Nanobody design against a HicA family toxin

An arginine on a strand of the target stood out in this site, where tryptophan, threonine and glutamate side chains of the starting nanobody converged on it. The target was a bacterial HicA family toxin from a type II toxin-antitoxin system. No binder was made or assayed, so all structures and binding effects here are predictions.

Target sequence: MGLTLKLREAERLLRRLGWEQAGDAKDLIWLYRAADGRMLLRTRMSKGRGDMKGNVASKFRAQLRLTEAEMREALADRLNDEDYLALLHRKGLA

Starting nanobody: EVQLVESGGGLVQAGGSLRLSCAASGFEDDDHWMTWYRQAPGKEREWVAAIFSEDSPEYADSVKGRFTISRDNSKNTVYLQMNSLKPEDTAVYYCNVEEAEDNDKIKTYWGQGTQVTVSS

Computed backbone of the complex, before any changes:
């Protein structure tokens, strides 16, 4: 049984963590870049209102490289962009 | 077993065109990014273009306007149409898929690569 996440909450989370929106297609593309501009991570979500559910939410979280506990902290505004970058470094991803 | 097989590389004069294909098999669905990378001799592998759905292509600045990525989900194949080729585009081109798994893991798959050589 997967996590349910509102699309507006996901968008706010991405912006807070330092992800950048790219493109204007039906599926919103989000990119996370290193300080030197290299594209490190990418994810997508649908435009509009509603929820991510089941596998979609789980794939979204995995693409952000967050555990369930880390995702909970991020959604509660207890993991900011600096914390996220540090977390990625500890995971060997940045 | 997951497999990615690139094809369509070759030798072409500057200004010419090539179309690369990446046939994917062994995936359970089409819910994943398909990405082209390239690596020139003595350089690090660099990102070229990516697509999740047919509506959402993304390009590196160096190829924007010249390359077009597209996807045919009925054949589980992604294409890279390369126009206005330059000697700087000479590289081995690799297809890549990243598949999200439970437990925060991403599985990464690479094809064998296809050589593109652009002569001046």

That arginine was Arg42. Numbering runs sequentially along each chain, without an antibody scheme. Each candidate carried one nanobody mutation and was compared with the parent sequence, the best design up to that point.

The first candidate, p.Phe52His, changed a CDR2 residue that lay against the target's Arg44. Under this mutation, predicted binding was worse. No reliable binding arrangement emerged, perhaps because the smaller, more polar ring covered the arginine less well.

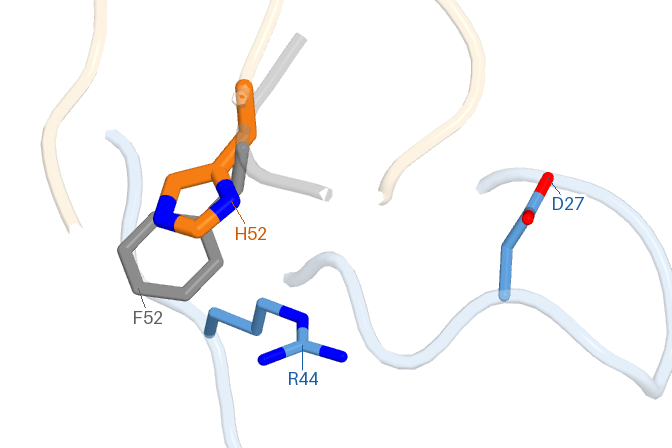
The p.Phe52His site with target Asp27 and Arg44, showing the old side chain in gray, the new in orange and target residues in blue. Only one of the repeated predictions is pictured each time, with dashes for its possible hydrogen bonds; the description keeps to bonds found in a majority of the models.

In CDR1, p.Trp33Ile replaced a ring that rested on the target's strand residues Ile29, Arg42 and Thr43. After this change, the binder showed a computed gain in affinity and became the parent sequence. Isoleucine kept those contacts. Elsewhere in the nanobody, Tyr37 gained a hydrogen bond to target Arg42, Trp47 reached target Leu31 and Phe52 reached target Asp27, while Ser56 eased off target Ile29. The smaller side chain may have let its neighbors settle closer.

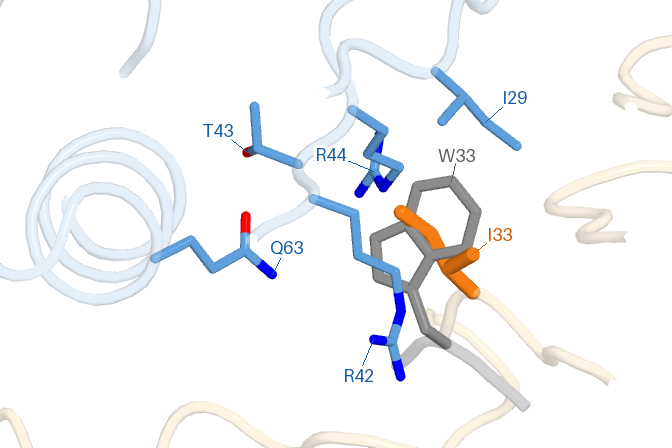
The p.Trp33Ile site with target Ile29, Arg42, Thr43 and Arg44.

With p.Phe52Asn, the candidate gave up a ring that now touched target Asp27, Ile29 and Arg44. In silico, its affinity declined sharply relative to the parent sequence. Its placement was uncertain, and a short amide probably could not replace the broad nonpolar face.

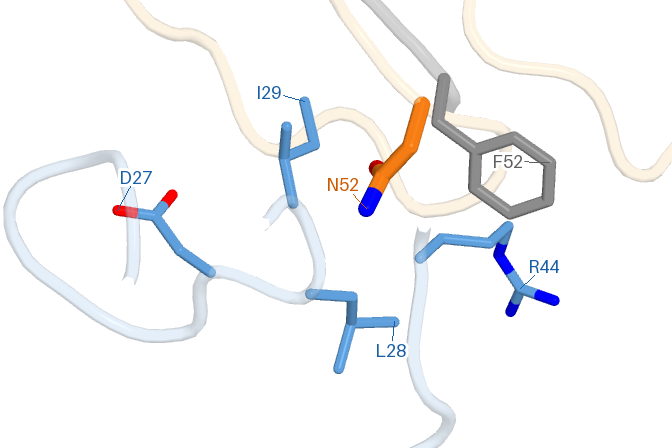
The p.Phe52Asn site with target Asp27, Leu28, Ile29 and Arg44.

The p.Ala50Arg candidate enlarged a CDR2 residue that only grazed target Ile29. Under this mutation, modelled binding was far worse, with no dependable fit. A long, positive side chain plausibly lacked room and was repelled by target Arg42.

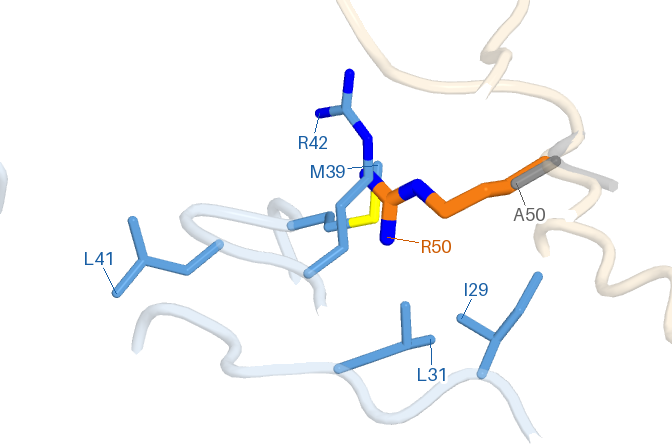
The p.Ala50Arg variant laid onto the earlier design's pose, with target Ile29, Leu31, Met39 and Arg42.

Also in CDR2, p.Ser56Thr added a methyl group to a residue that brushed target Asp27 and Ile29. After it, the binder showed a large predicted loss in affinity. The complex could not be modelled with confidence, and the serine's faint contacts did not explain why.

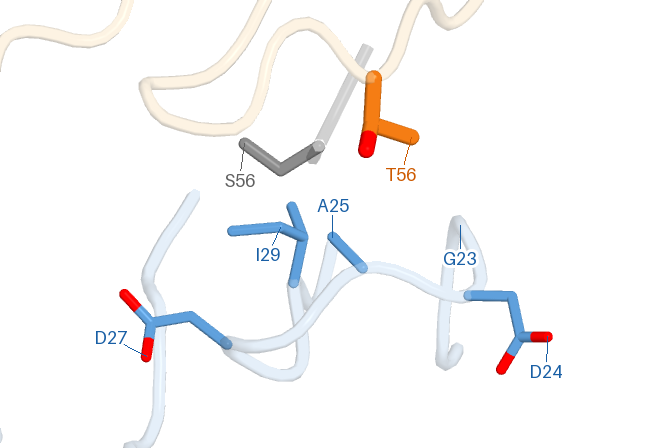
The p.Ser56Thr site with target Ala25, Asp27 and Ile29.

The next candidate, p.Ser56Gly, removed that same lightly touching side chain. In silico, affinity fell far below that of the parent sequence, again without a trustworthy pose. Since both adding and removing bulk hurt, serine may have been supporting the shape of the loop.

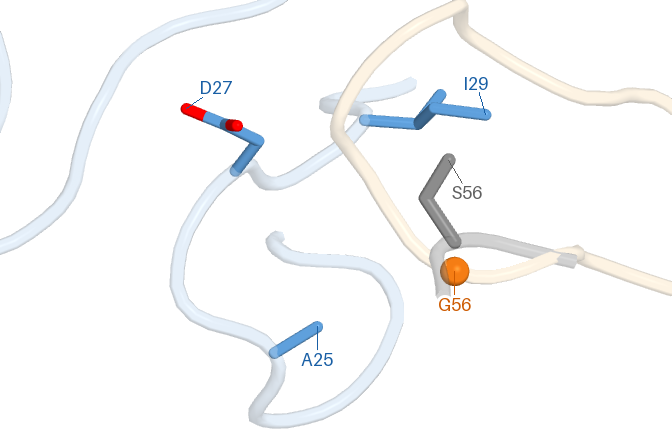
The p.Ser56Gly variant laid onto the earlier design's pose, with target Ala25, Asp27 and Ile29.

Further along CDR2, p.Glu58Phe replaced an acid that leaned on Ala22 in a target loop. Under this mutation, predicted binding was better, and the candidate became the parent sequence. The ring covered target Ala22, Gly23 and Leu31, while the nanobody's Phe52 shifted from target Asp27 to Leu28. This nonpolar patch likely suited an aromatic face better than a charge.

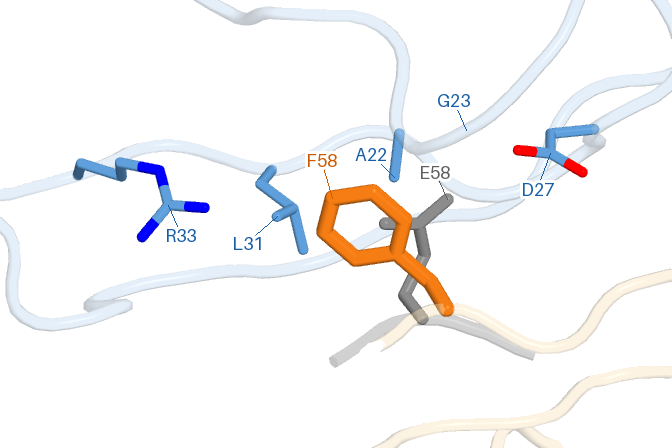
The p.Glu58Phe site with target Ala22, Gly23 and Leu31.

In CDR3, p.Glu98Gly removed a side chain that ran along target Arg42 and formed a salt bridge with target Arg65. After this change, the binder showed a steep computed loss in affinity. No convincing complex formed in the model, presumably because both the packing and the charge pairing were gone.

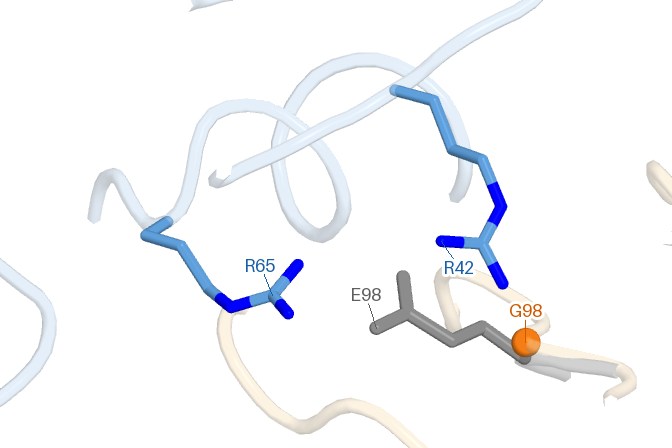
The p.Glu98Gly variant laid onto the earlier design's pose, with target Arg42 and Arg65.

The p.Glu98Val candidate put a branched, nonpolar group in place of the same glutamate between the target arginines. In silico, its affinity declined greatly, and its position on the target was unresolved. Some bulk was apparently no substitute for glutamate's reach and negative charge.

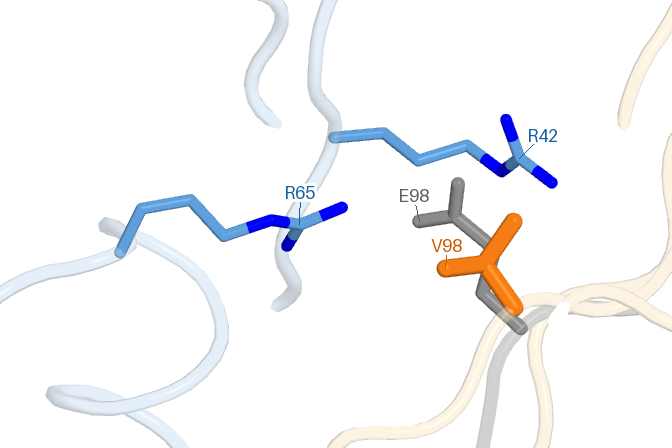
The p.Glu98Val variant laid onto the earlier design's pose, with target Arg42 and Arg65.

With p.Phe52Pro, proline replaced the ring then spanning target Leu28, Ile29 and Arg44. Under this mutation, expected binding was much worse, and no credible pose was found. Proline, though nonpolar, probably reached too little of that surface and may also have strained the backbone.

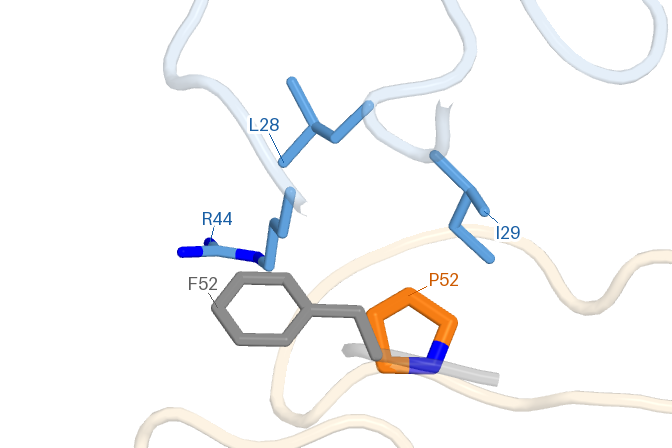
The p.Phe52Pro site with target Leu28, Ile29 and Arg44.

The p.Ile106Ser candidate shortened a CDR3 residue that sat on target Ala62, Gln63 and Arg65, at the end of a helix. After it, the binder showed a predicted loss in affinity. Serine only skimmed Ala62 and Arg65. The nanobody's Asp31 and Asn103 gained polar contacts with target Lys59 and Arg61, respectively, but its Glu98 stopped packing on Arg42 and its Asp104 lost a salt bridge to Arg61. Isoleucine's bulk likely helped hold CDR3 in place.

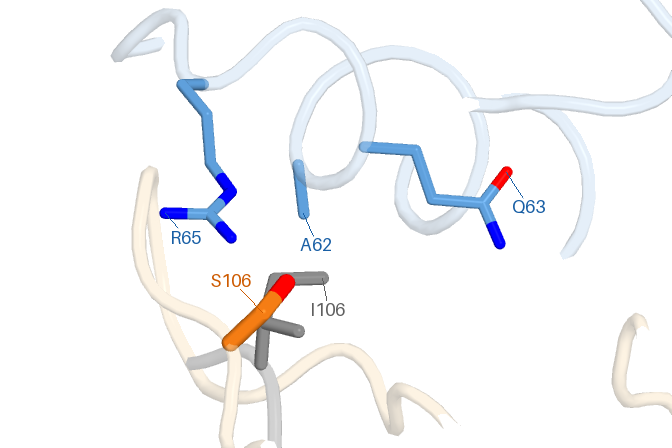
The p.Ile106Ser site with target Ala62, Gln63 and Arg65.

Next, p.Ser56Arg lengthened the serine at the fringe of target Asp27, Leu28 and Ile29. In silico, affinity dropped far below that of the parent sequence, with no reliable pose despite the nearby acid. As with threonine and glycine, a disturbed loop was a possible cause that the contacts could not confirm.

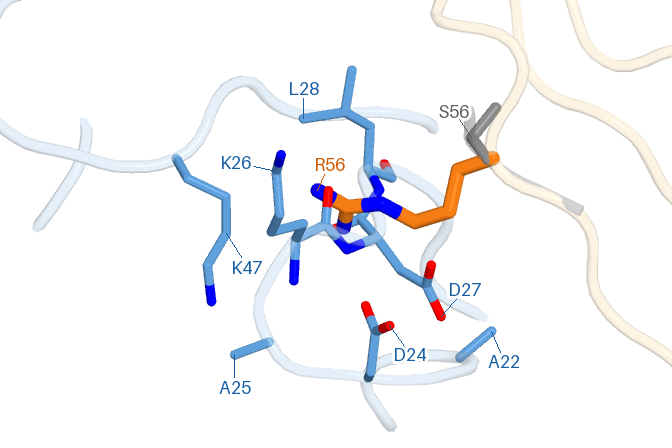
The p.Ser56Arg variant laid onto the earlier design's pose, with target Asp24, Lys26, Asp27 and Leu28.

The p.Phe52Gln candidate placed a flexible amide where the ring met target Leu28, Ile29 and Arg44. Under this mutation, computed binding was far worse. Glutamine still touched Ile29 and Arg44 and hydrogen-bonded to the latter, but lost Leu28. Together with histidine, asparagine and proline, this suggested that the position needed a large, flat, nonpolar surface.

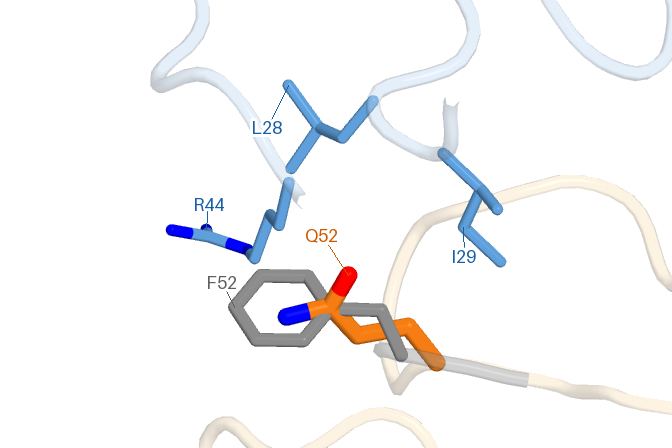
The p.Phe52Gln site with target Leu28, Ile29 and Arg44.

In CDR3, p.Ala100Leu extended a residue that touched Lys59 on the target helix. After this change, the binder showed a predicted gain in affinity and became the parent sequence. Leucine contacted target Ser58 as well as Lys59. The nanobody's Asp31 and Glu98 gained backbone hydrogen bonds with Lys59, and Glu98 also bonded to target Gln63. Fuller packing along the lysine's hydrocarbon stem probably steadied this edge of the interface.

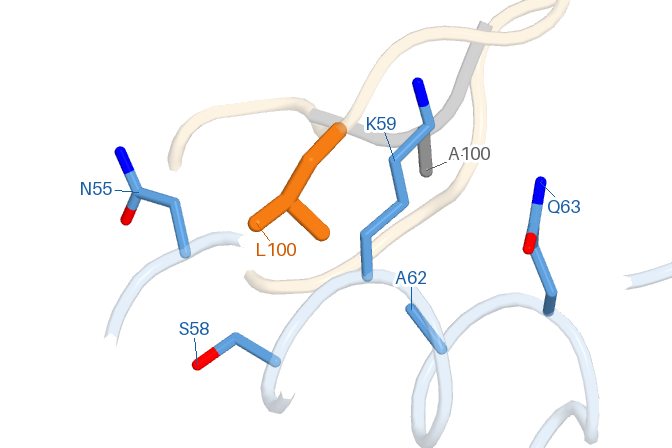
The p.Ala100Leu site with target Ser58, Lys59, Ala62 and Gln63.

In CDR1, p.Thr35Val exchanged a hydroxyl that hydrogen-bonded to target Arg42 for a methyl group. In silico, affinity improved, and this candidate became the parent sequence. Valine nestled against target Met39 and Arg42, and the nanobody's Ile33 gained a backbone hydrogen bond with Arg42. The bond from its Tyr37 to Arg42 disappeared, as did those from its Glu98 to target Lys59 and Gln63. Nonpolar packing and the new backbone bond apparently outweighed these losses.

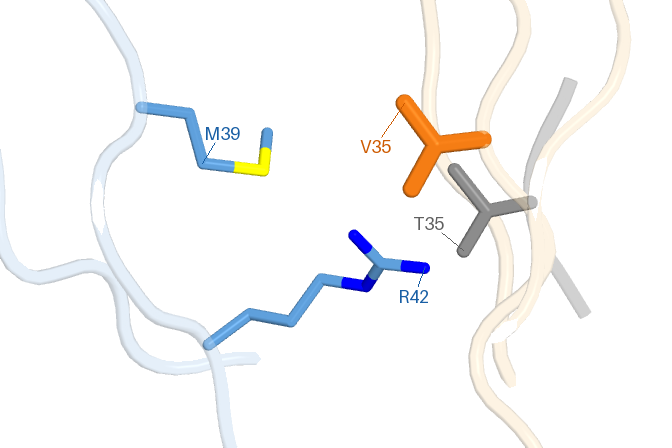
The p.Thr35Val site with target Met39 and Arg42.

The p.His32Gln candidate altered a CDR1 residue in marginal contact with target Lys59. Under this mutation, predicted binding was essentially unaffected, and the parent sequence was kept. Glutamine made no lasting contact with the target, suggesting that the position contributed little.

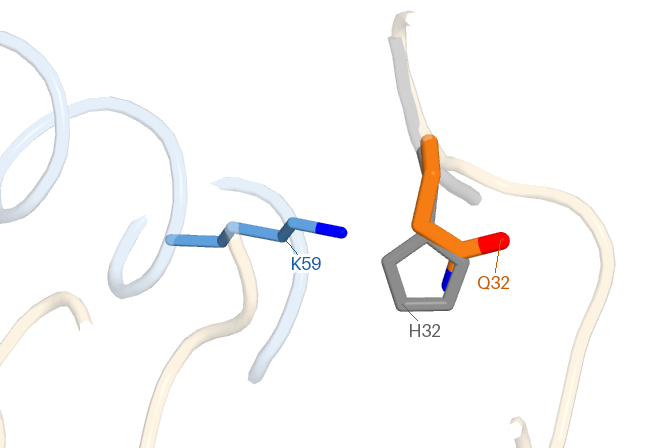
The p.His32Gln site with target Lys59.

In CDR2, p.Ser53Asn changed a residue that just reached target Asp27. After it, the binder showed approximate parity in computed affinity, so the parent sequence stayed. Asparagine grazed target Leu28 instead. The nanobody's Phe52 moved from Asp27 to Leu28 and its Phe58 touched target Gly23, small shifts that seemed to balance out.

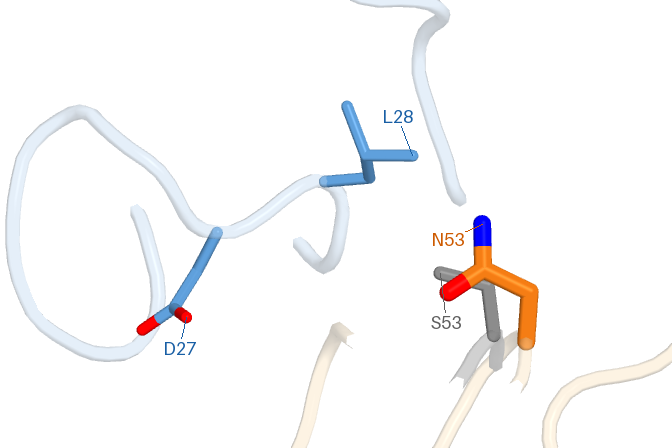
The p.Ser53Asn site with target Asp27 and Leu28.

The best design overall combined p.Trp33Ile, p.Thr35Val, p.Glu58Phe and p.Ala100Leu. Its interface was modelled with confidence, and its predicted binding was far better than that of the starting nanobody.

Final sequence: EVQLVESGGGLVQAGGSLRLSCAASGFEDDDHIMVWYRQAPGKEREWVAAIFSEDSPFYADSVKGRFTISRDNSKNTVYLQMNSLKPEDTAVYYCNVEELEDNDKIKTYWGQGTQVTVSS

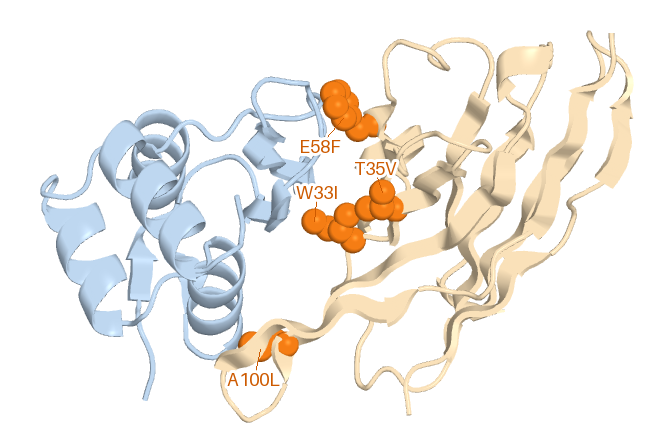
The final complex, with the target in pale blue, the nanobody in pale orange and the side chains that differ from the start as orange spheres.

For this target, the predictions favored nonpolar packing supported by acidic side chains. On the nanobody, that meant compact, branched residues at 33 and 35 against target Ile29, Met39 and Arg42, with phenylalanine at 52 over target Ile29 and Arg44 and at 58 over target Ala22 and Leu31. Leu100 and Ile106 supplied aliphatic bulk along the target helix. Glu98 paired with target Arg42 and Arg65, while Asp31 paired with target Arg44 and Lys59 and Asp104 with target Arg61, although neither aspartate was varied.

The predictions argued against smaller or more polar residues at nanobody positions 52 and 106, losing the acid at 98, placing arginine at 50, and replacing Ser56 despite its light contact. Positions 32 and 53 tolerated the polar substitutions tried, with no predicted benefit.